Q: The target is a putative pterin-4-alpha-carbinolamine dehydratase from Alphaproteobacteria, possibly one domain of it: MHKLKENELLALTQDCPRWKIDPDGKSIRADLSFADFKAAFAFMVAVAAEADRLDHHPEWFNVYNRVQIRLTTHDADAVTDRDQALARFIEQAALSSGVSPATSPA

The starting binder is a nanobody, numbered sequentially: QVQLQESGGGLVQPGGSLRLSCIASGRTFSIDAVGWFRQVPGKERTFVSGINLRRGSTYYVNSVKGRFTISRDRAKNTVYLQMNSLKPEDTAVYYCAAIARYIAIAYWGQGTQVTVSS

Predicted complex (target, then binder):
Amino acid sequence: MHKLKENELLALTQDCPRWKIDPDGKSIRADLSFADFKAAFAFMVAVAAEADRLDHHPEWFNVYNRVQIRLTTHDADAVTDRDQALARFIEQAALSSGVSPATSPA
Amino acid sequence: QVQLQESGGGLVQPGGSLRLSCIASGRTFSIDAVGWFRQVPGKERTFVSGINLRRGSTYYVNSVKGRFTISRDRAKNTVYLQMNSLKPEDTAVYYCAAIARYIAIAYWGQGTQVTVSS
């Protein structure tokens, strides 16, 4: 387990632009919109399966077609390489479920 | 911890009906949504129908709209899938999945076989 340095965090958000760094630098968040609940549900199931495989579970909140996700490593009080791996998986899973472009409105 | 148990599968003729049940036990207050998935051998599980437990909104894939109805009984912690006008292509193992409210955890049942044939 490796805490990401500031440059590694910035590189992650450049590679995966849906992920935003929280003001304290200790977590990253994504706010994802899908076409409907079916797409959001399928996405969440895929994420849960990978979270189990990695033994690392993001926080999330779903309302209809939207899924808000927070990644942090509580034991490290930071974003780690475990969060980085899952953030990259989530980016691809979201694309596979037809996620809206990264500039969704607030 | 949440455990899910499916029941109600079986063998039925084309045009027939079955009702699947997904009974949840454990810390069920933390579940936000339940979905039914089905799996044909050699293929990935595919979404069939889902229900948001807070709002009661329901969703269906196009191939089952008008034939399948998802519903719930809050008192029994049970979600149902009423399957009418069954077709041979509905033959699969059916799984229920529950989505946790605040953490990326999905719970799965063991599956129940539905076979639609003459």

How does it sit?

A: Its CDR3 backbone hydrogen-bonds to target Pro58 and Trp60, along an exposed strand. Binder Ile99, Ala33 and several framework residues cover a helical face around target Phe37, Phe41 and Val45. Every structure and outcome here is computed, with nothing measured. Each variant is compared with the template, the best design so far.

Q: In the binder's CDR2, Arg54 hydrogen-bonds to the backbone of target Asn62; in CDR3, Ala100's backbone bonds to target Trp60. What do R54M and A100Y do?

A: Predicted affinity decreases. Tyr100 keeps its bond, but Met54 finds no steady partner and binder Tyr102 loses contact with target Phe61. Either mutation could be responsible.

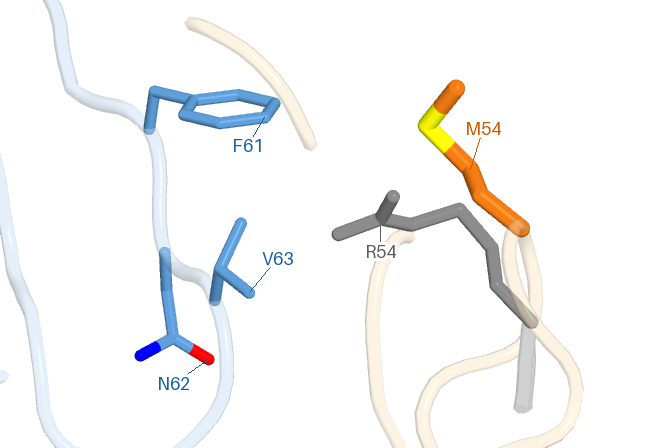
R54M beside target Phe61, Asn62 and Val63, with the old side chain gray, the new one orange and target residues blue. Only one of the repeated predictions is pictured each time, with dashes for its possible hydrogen bonds; the discussion ignores those that don't recur across predictions.

Q: Binder Ile105, in CDR3, rests against target His57. What about I105F?

A: It is predicted to weaken binding sharply, and no reliable placement emerges. A rigid, wholly nonpolar ring may suit this spot near target His57 and Asp52 poorly.

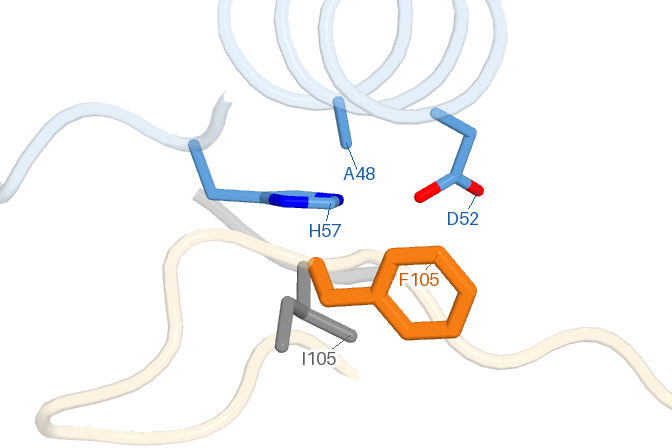
I105F overlaid on the template's pose, near target Ala48, Asp52 and His57.

Q: Binder residues 100, 102 and 103 all bond to target Trp60, while Tyr102 touches target Phe61 and Ile103 target His57. And A100V, Y102N and I103M?

A: The variant underperforms badly in silico, with no dependable binding mode. Changing three residues along the paired strand may disturb its shape.

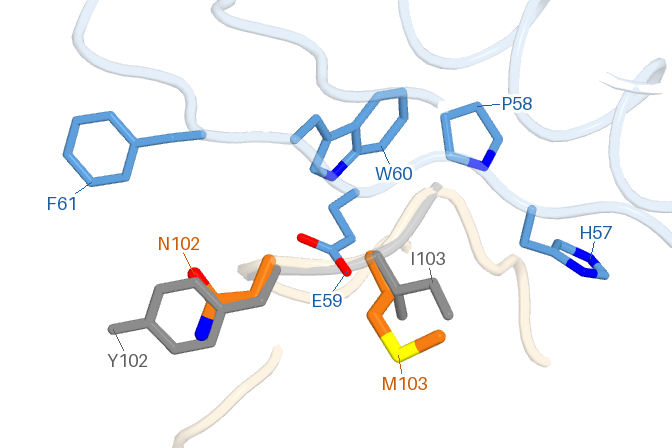
I103M and Y102N beside target His57 through Phe61.

Q: Asp32, in CDR1, grazes target Asn62, and binder Tyr102 pairs backbones with target Trp60 while touching Phe61. What follows from D32N and Y102R?

A: Predicted affinity increases, and this becomes the template. Asn32 hydrogen-bonds to target Asn62, although binder Arg54 loses its bond there. Arg102 keeps the backbone pairing without the Phe61 contact. An amide, both donor and acceptor, plausibly suits Asn62, but the two mutations share the credit.

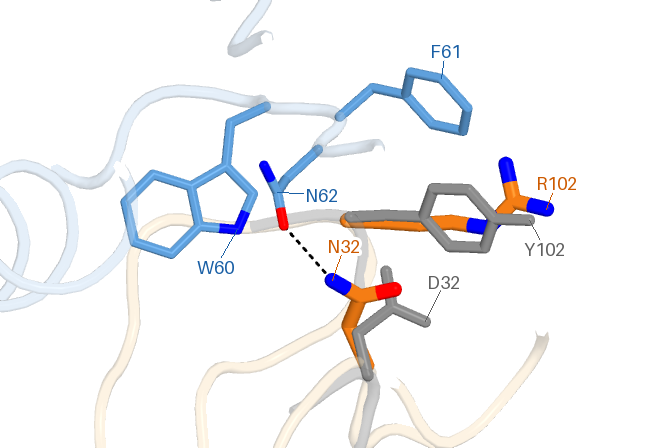
Y102R and D32N beside target Trp60, Phe61 and Asn62.

Q: Gly50, in CDR2, lightly touches target Phe37, and binder Ile103 contacts target His57 and Trp60. How do G50L and I103A fare?

A: Far below the template in silico, without a credible pose. Leucine may crowd the helix, or alanine may support CDR3 too little.

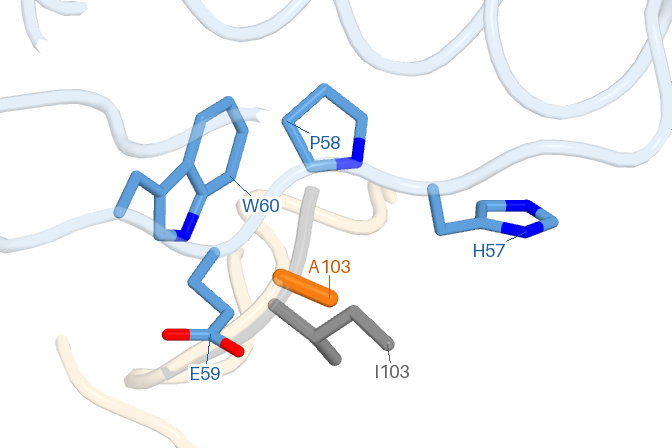
I103A overlaid on the template's pose, near target His57 through Trp60.

Q: Binder Ile51 skims target Phe37, Ala106 skims target Ala48, and Ile103 meets target His57 and Trp60. What about I51V, I103V and A106V?

A: Predicted affinity is essentially unchanged, so the template stays. Val51 remains marginal, Val103 keeps the Trp60 bond but loses His57, and Val106 nestles against target Val45 and Ala48. Gain and loss may cancel.

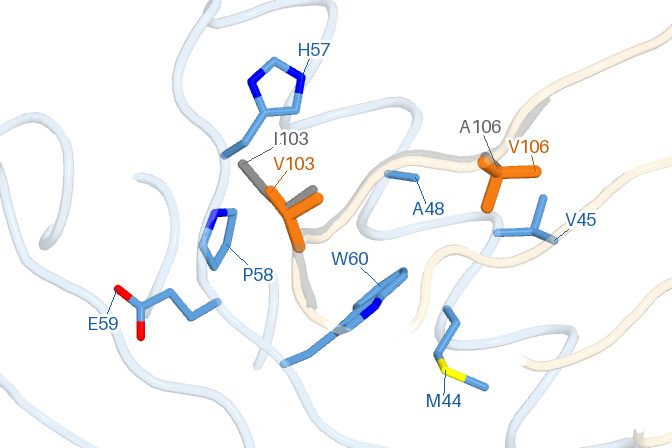
I103V and A106V near target Val45, Ala48, His57 and Trp60.

Q: In CDR3, Ile99 sits among target Phe41, Met44, Val45 and Trp60, with Ile103 against target His57. What happens with I99W and I103F?

A: Predicted affinity falls steeply, and the binder's position becomes uncertain. Tryptophan may be too large for the hydrophobic space that isoleucine fills, though Phe103 could contribute.

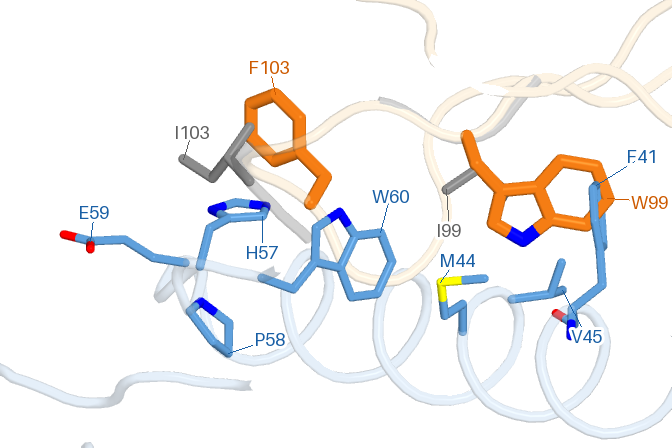
I99W and I103F overlaid on the template's pose, near target Phe41, Met44, His57 and Trp60.

Q: In CDR1, Ala33 touches target Phe37 and Phe41, and Gly35 brushes Phe41. And A33L with G35Y?

A: The pair is predicted to weaken binding greatly, leaving no convincing complex. Small residues here probably leave room for the target's rings.

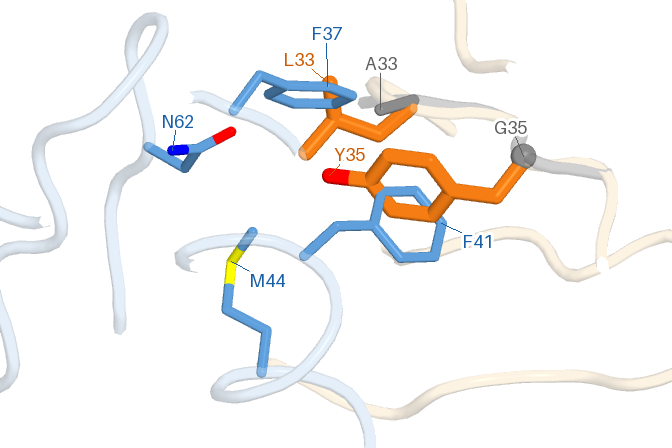
A33L and G35Y overlaid on the template's pose, near target Phe37 and Phe41.

Q: Binder Arg54 now only grazes target Phe61. Ala104, in CDR3, pairs backbones with target Pro58 and lies against Pro58 and Trp60. What do R54L and A104M do?

A: They underperform severely in silico, with no settled pose. Position 104 is the likelier cause, since methionine needs far more room than a methyl group.

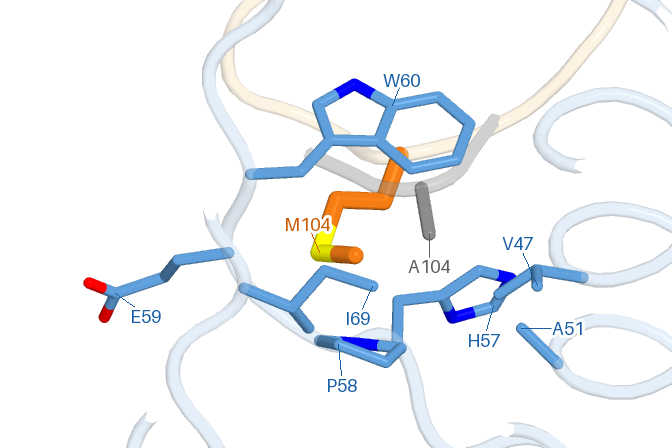
A104M overlaid on the template's pose, near target Ala51, Pro58 and Trp60.

Q: Tyr59, in CDR2, leans on target Phe37 and Tyr64. What about Y59R?

A: Predicted affinity drops sharply. Arg59 keeps both contacts and even hydrogen-bonds to Tyr64, so the contacts don't explain it. Perhaps a ring suits these aromatic neighbours better than a flexible, charged chain.

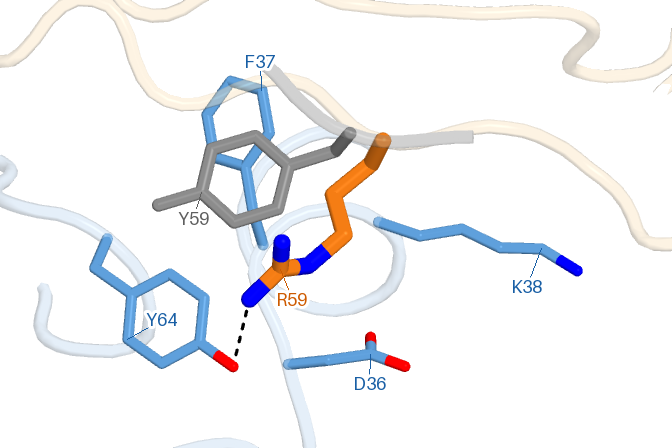
Y59R beside target Phe37, Lys38 and Tyr64.

Q: Binder Arg102 and Ala104 pair with target Trp60 and Pro58, and Ile105 touches target His57. How do R102H, A104R and I105A fare?

A: They are predicted to weaken binding markedly, and the docking is unreliable. Arginine may not fit at 104, while alanine at 105 would offer His57 little surface.

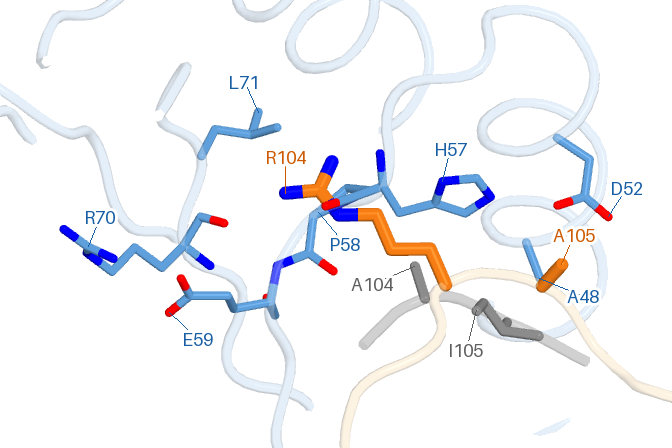
A104R and I105A overlaid on the template's pose, near target Asp52, His57 and Pro58.

Q: Binder Ile99 contacts the target helix and Trp60, Ile103 target His57 and Trp60, and Ala104 target Pro58 and Trp60. And I99M, I103A and A104F?

A: A large decrease in predicted affinity follows, with no trustworthy arrangement. Bulk at 104 is again a suspect, though not isolated.

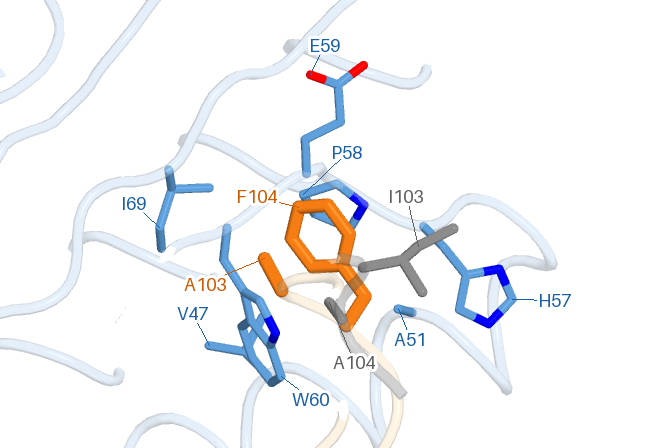
A104F and I103A overlaid on the template's pose, near target His57, Pro58 and Trp60.

Q: Back at binder Tyr59, against target Phe37 and Tyr64, what does Y59L do?

A: It underperforms in silico. Leu59 touches target Phe37, Lys38 and Phe41 but leaves Tyr64, and binder Ala33 loses target Phe37. Together with the arginine result, this suggests that tyrosine's ring matters.

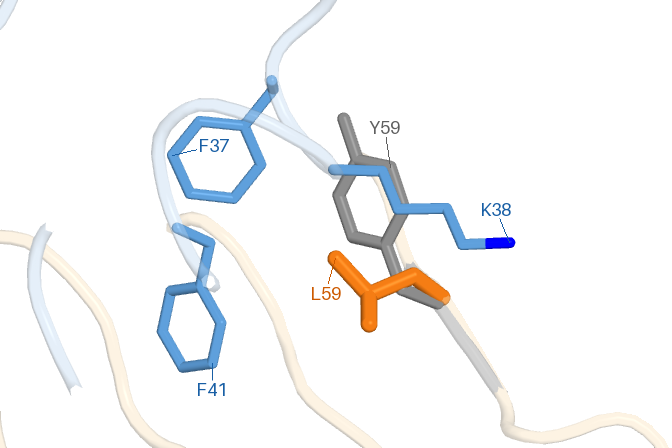
Y59L beside target Phe37, Lys38 and Phe41, with the old binder overlaid on the new pose.

Q: Val34, in CDR1, skims target Phe41, binder Ile99 lies against that ring, and Ala104 meets target Pro58 and Trp60. What about V34L, I99V and A104N?

A: Predicted affinity decreases greatly, and no clear pose remains. Valine may underfill position 99, or asparagine may crowd a nonpolar spot.

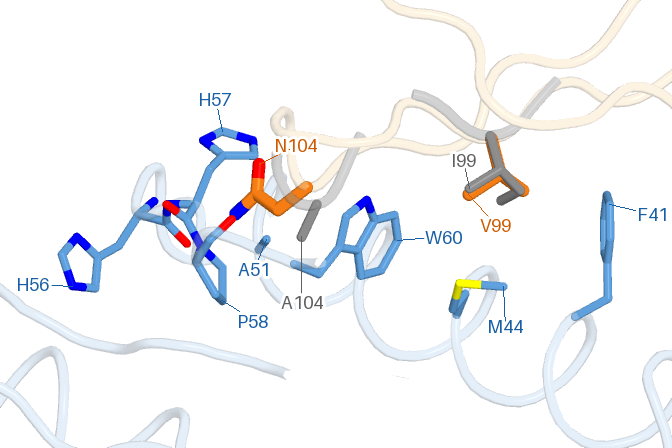
A104N and I99V overlaid on the template's pose, near target Phe41, Met44, Pro58 and Trp60.

Q: Binder Ala100 and Ile103 bond to target Trp60, and Ile103 and Ile105 touch target His57. What follows from A100G, I103Y and I105Y?

A: The variant outperforms in silico and becomes the template. Both Trp60 bonds persist, Tyr103 lies against target Glu59, and Tyr105 touches and hydrogen-bonds to His57. Binder Phe47 also gains target Phe37. Tyrosine's hydroxyl may supply what phenylalanine lacked at 105, though glycine could also ease the loop's fit.

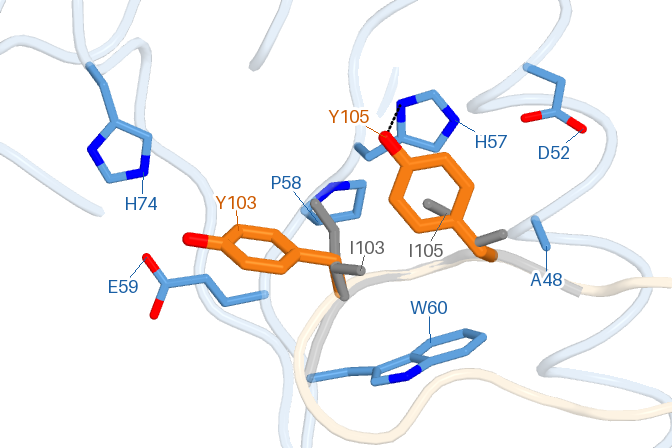
I103Y and I105Y beside target Asp52, His57, Glu59 and Trp60.

Q: Asn52, in CDR2, has only slight contact with target Asn62. And N52E?

A: It is predicted to strengthen binding and is carried forward. Glu52 rests against target Phe37 and hydrogen-bonds to target Tyr64's backbone, while binder Asn32 adds a bond to target Asn62's backbone. The longer side chain probably brings an acceptor within reach.

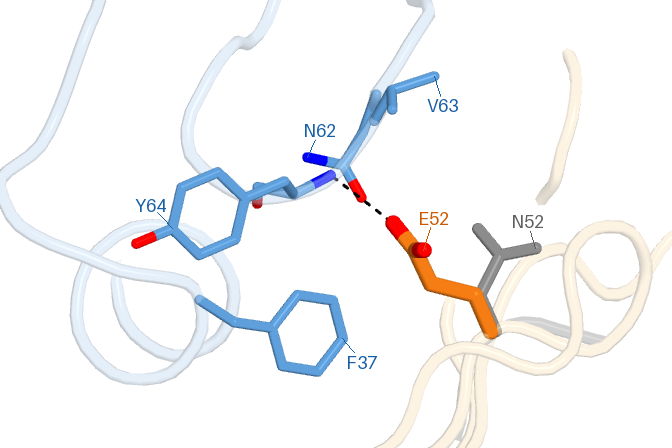
N52E beside target Phe37, Asn62, Val63 and Tyr64.

Q: Binder Gly50 brushes target Phe37, Ile99 now touches target Phe41 and Met44, and Gly100 bonds to target Trp60. What do G50D, I99F and G100S do?

A: Predicted affinity plunges, with no reliable complex. A charge beside Phe37 or a ring at 99 could each disrupt the hydrophobic contact.

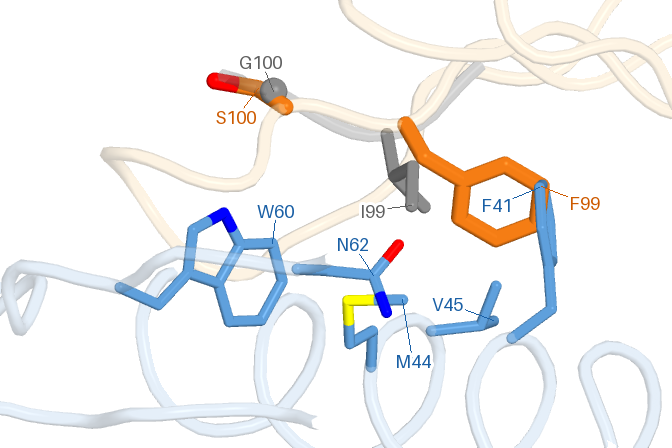
I99F and G100S overlaid on the template's pose, near target Phe41, Met44 and Trp60.

Q: Binder Gly35 grazes target Phe41, Arg101 grazes target Trp60 and Phe61, and Tyr105 bonds to target His57. How do G35Y, R101V and Y105F fare?

A: They underperform heavily in silico, and the pose is doubtful. Phe105 lacks the bonding hydroxyl and Tyr35 may crowd the helix; both residues appeared in earlier weak variants.

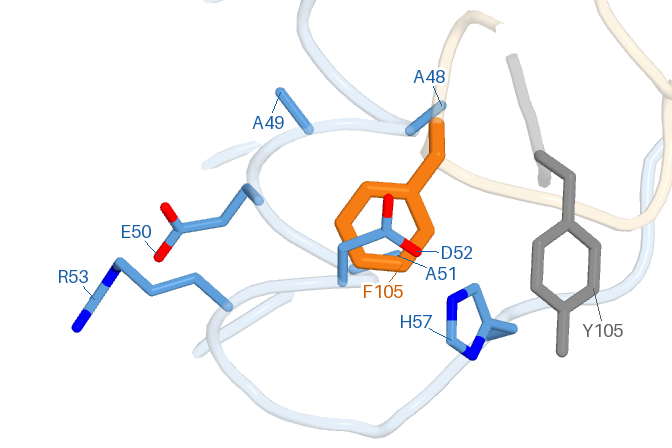
Y105F overlaid on the template's pose, near target Ala48, Asp52 and His57.

Q: Which design is best overall?

A: The one carrying D32N, N52E, A100G, Y102R, I103Y and I105Y, confidently modelled and predicted to bind far better than the start: QVQLQESGGGLVQPGGSLRLSCIASGRTFSINAVGWFRQVPGKERTFVSGIELRRGSTYYVNSVKGRFTISRDRAKNTVYLQMNSLKPEDTAVYYCAAIGRRYAYAYWGQGTQVTVSS

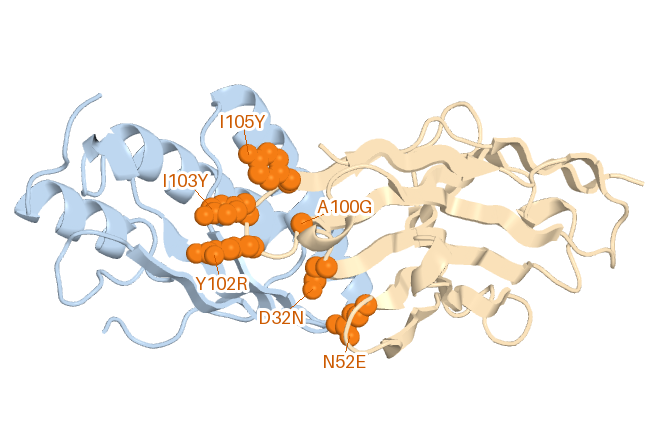
The final complex, with the target pale blue, the binder pale orange and side chains differing from the start as orange spheres.

Q: What does this target want from a binder?

A: The predictions favor a CDR3 whose backbone bonds to target Trp60 and Pro58 through binder positions 100, 102, 103 and 104. They favor small residues at 100 and 104, and tyrosines at 103 and 105, facing target Glu59 and His57. The target helix suits hydrophobic cover from binder Ile99, Phe37, Phe47 and Trp108, with Tyr59 spanning target Phe37 and Tyr64. Binder Asn32 and Glu52 provide polar partners for target Asn62 and Tyr64's backbone.

They disfavor phenylalanine at 105 and arginine or leucine at 59. Replacing Ile99 or enlarging 33, 35, 50 or 104 also looks best avoided, although those mutations only ever came in combination with others.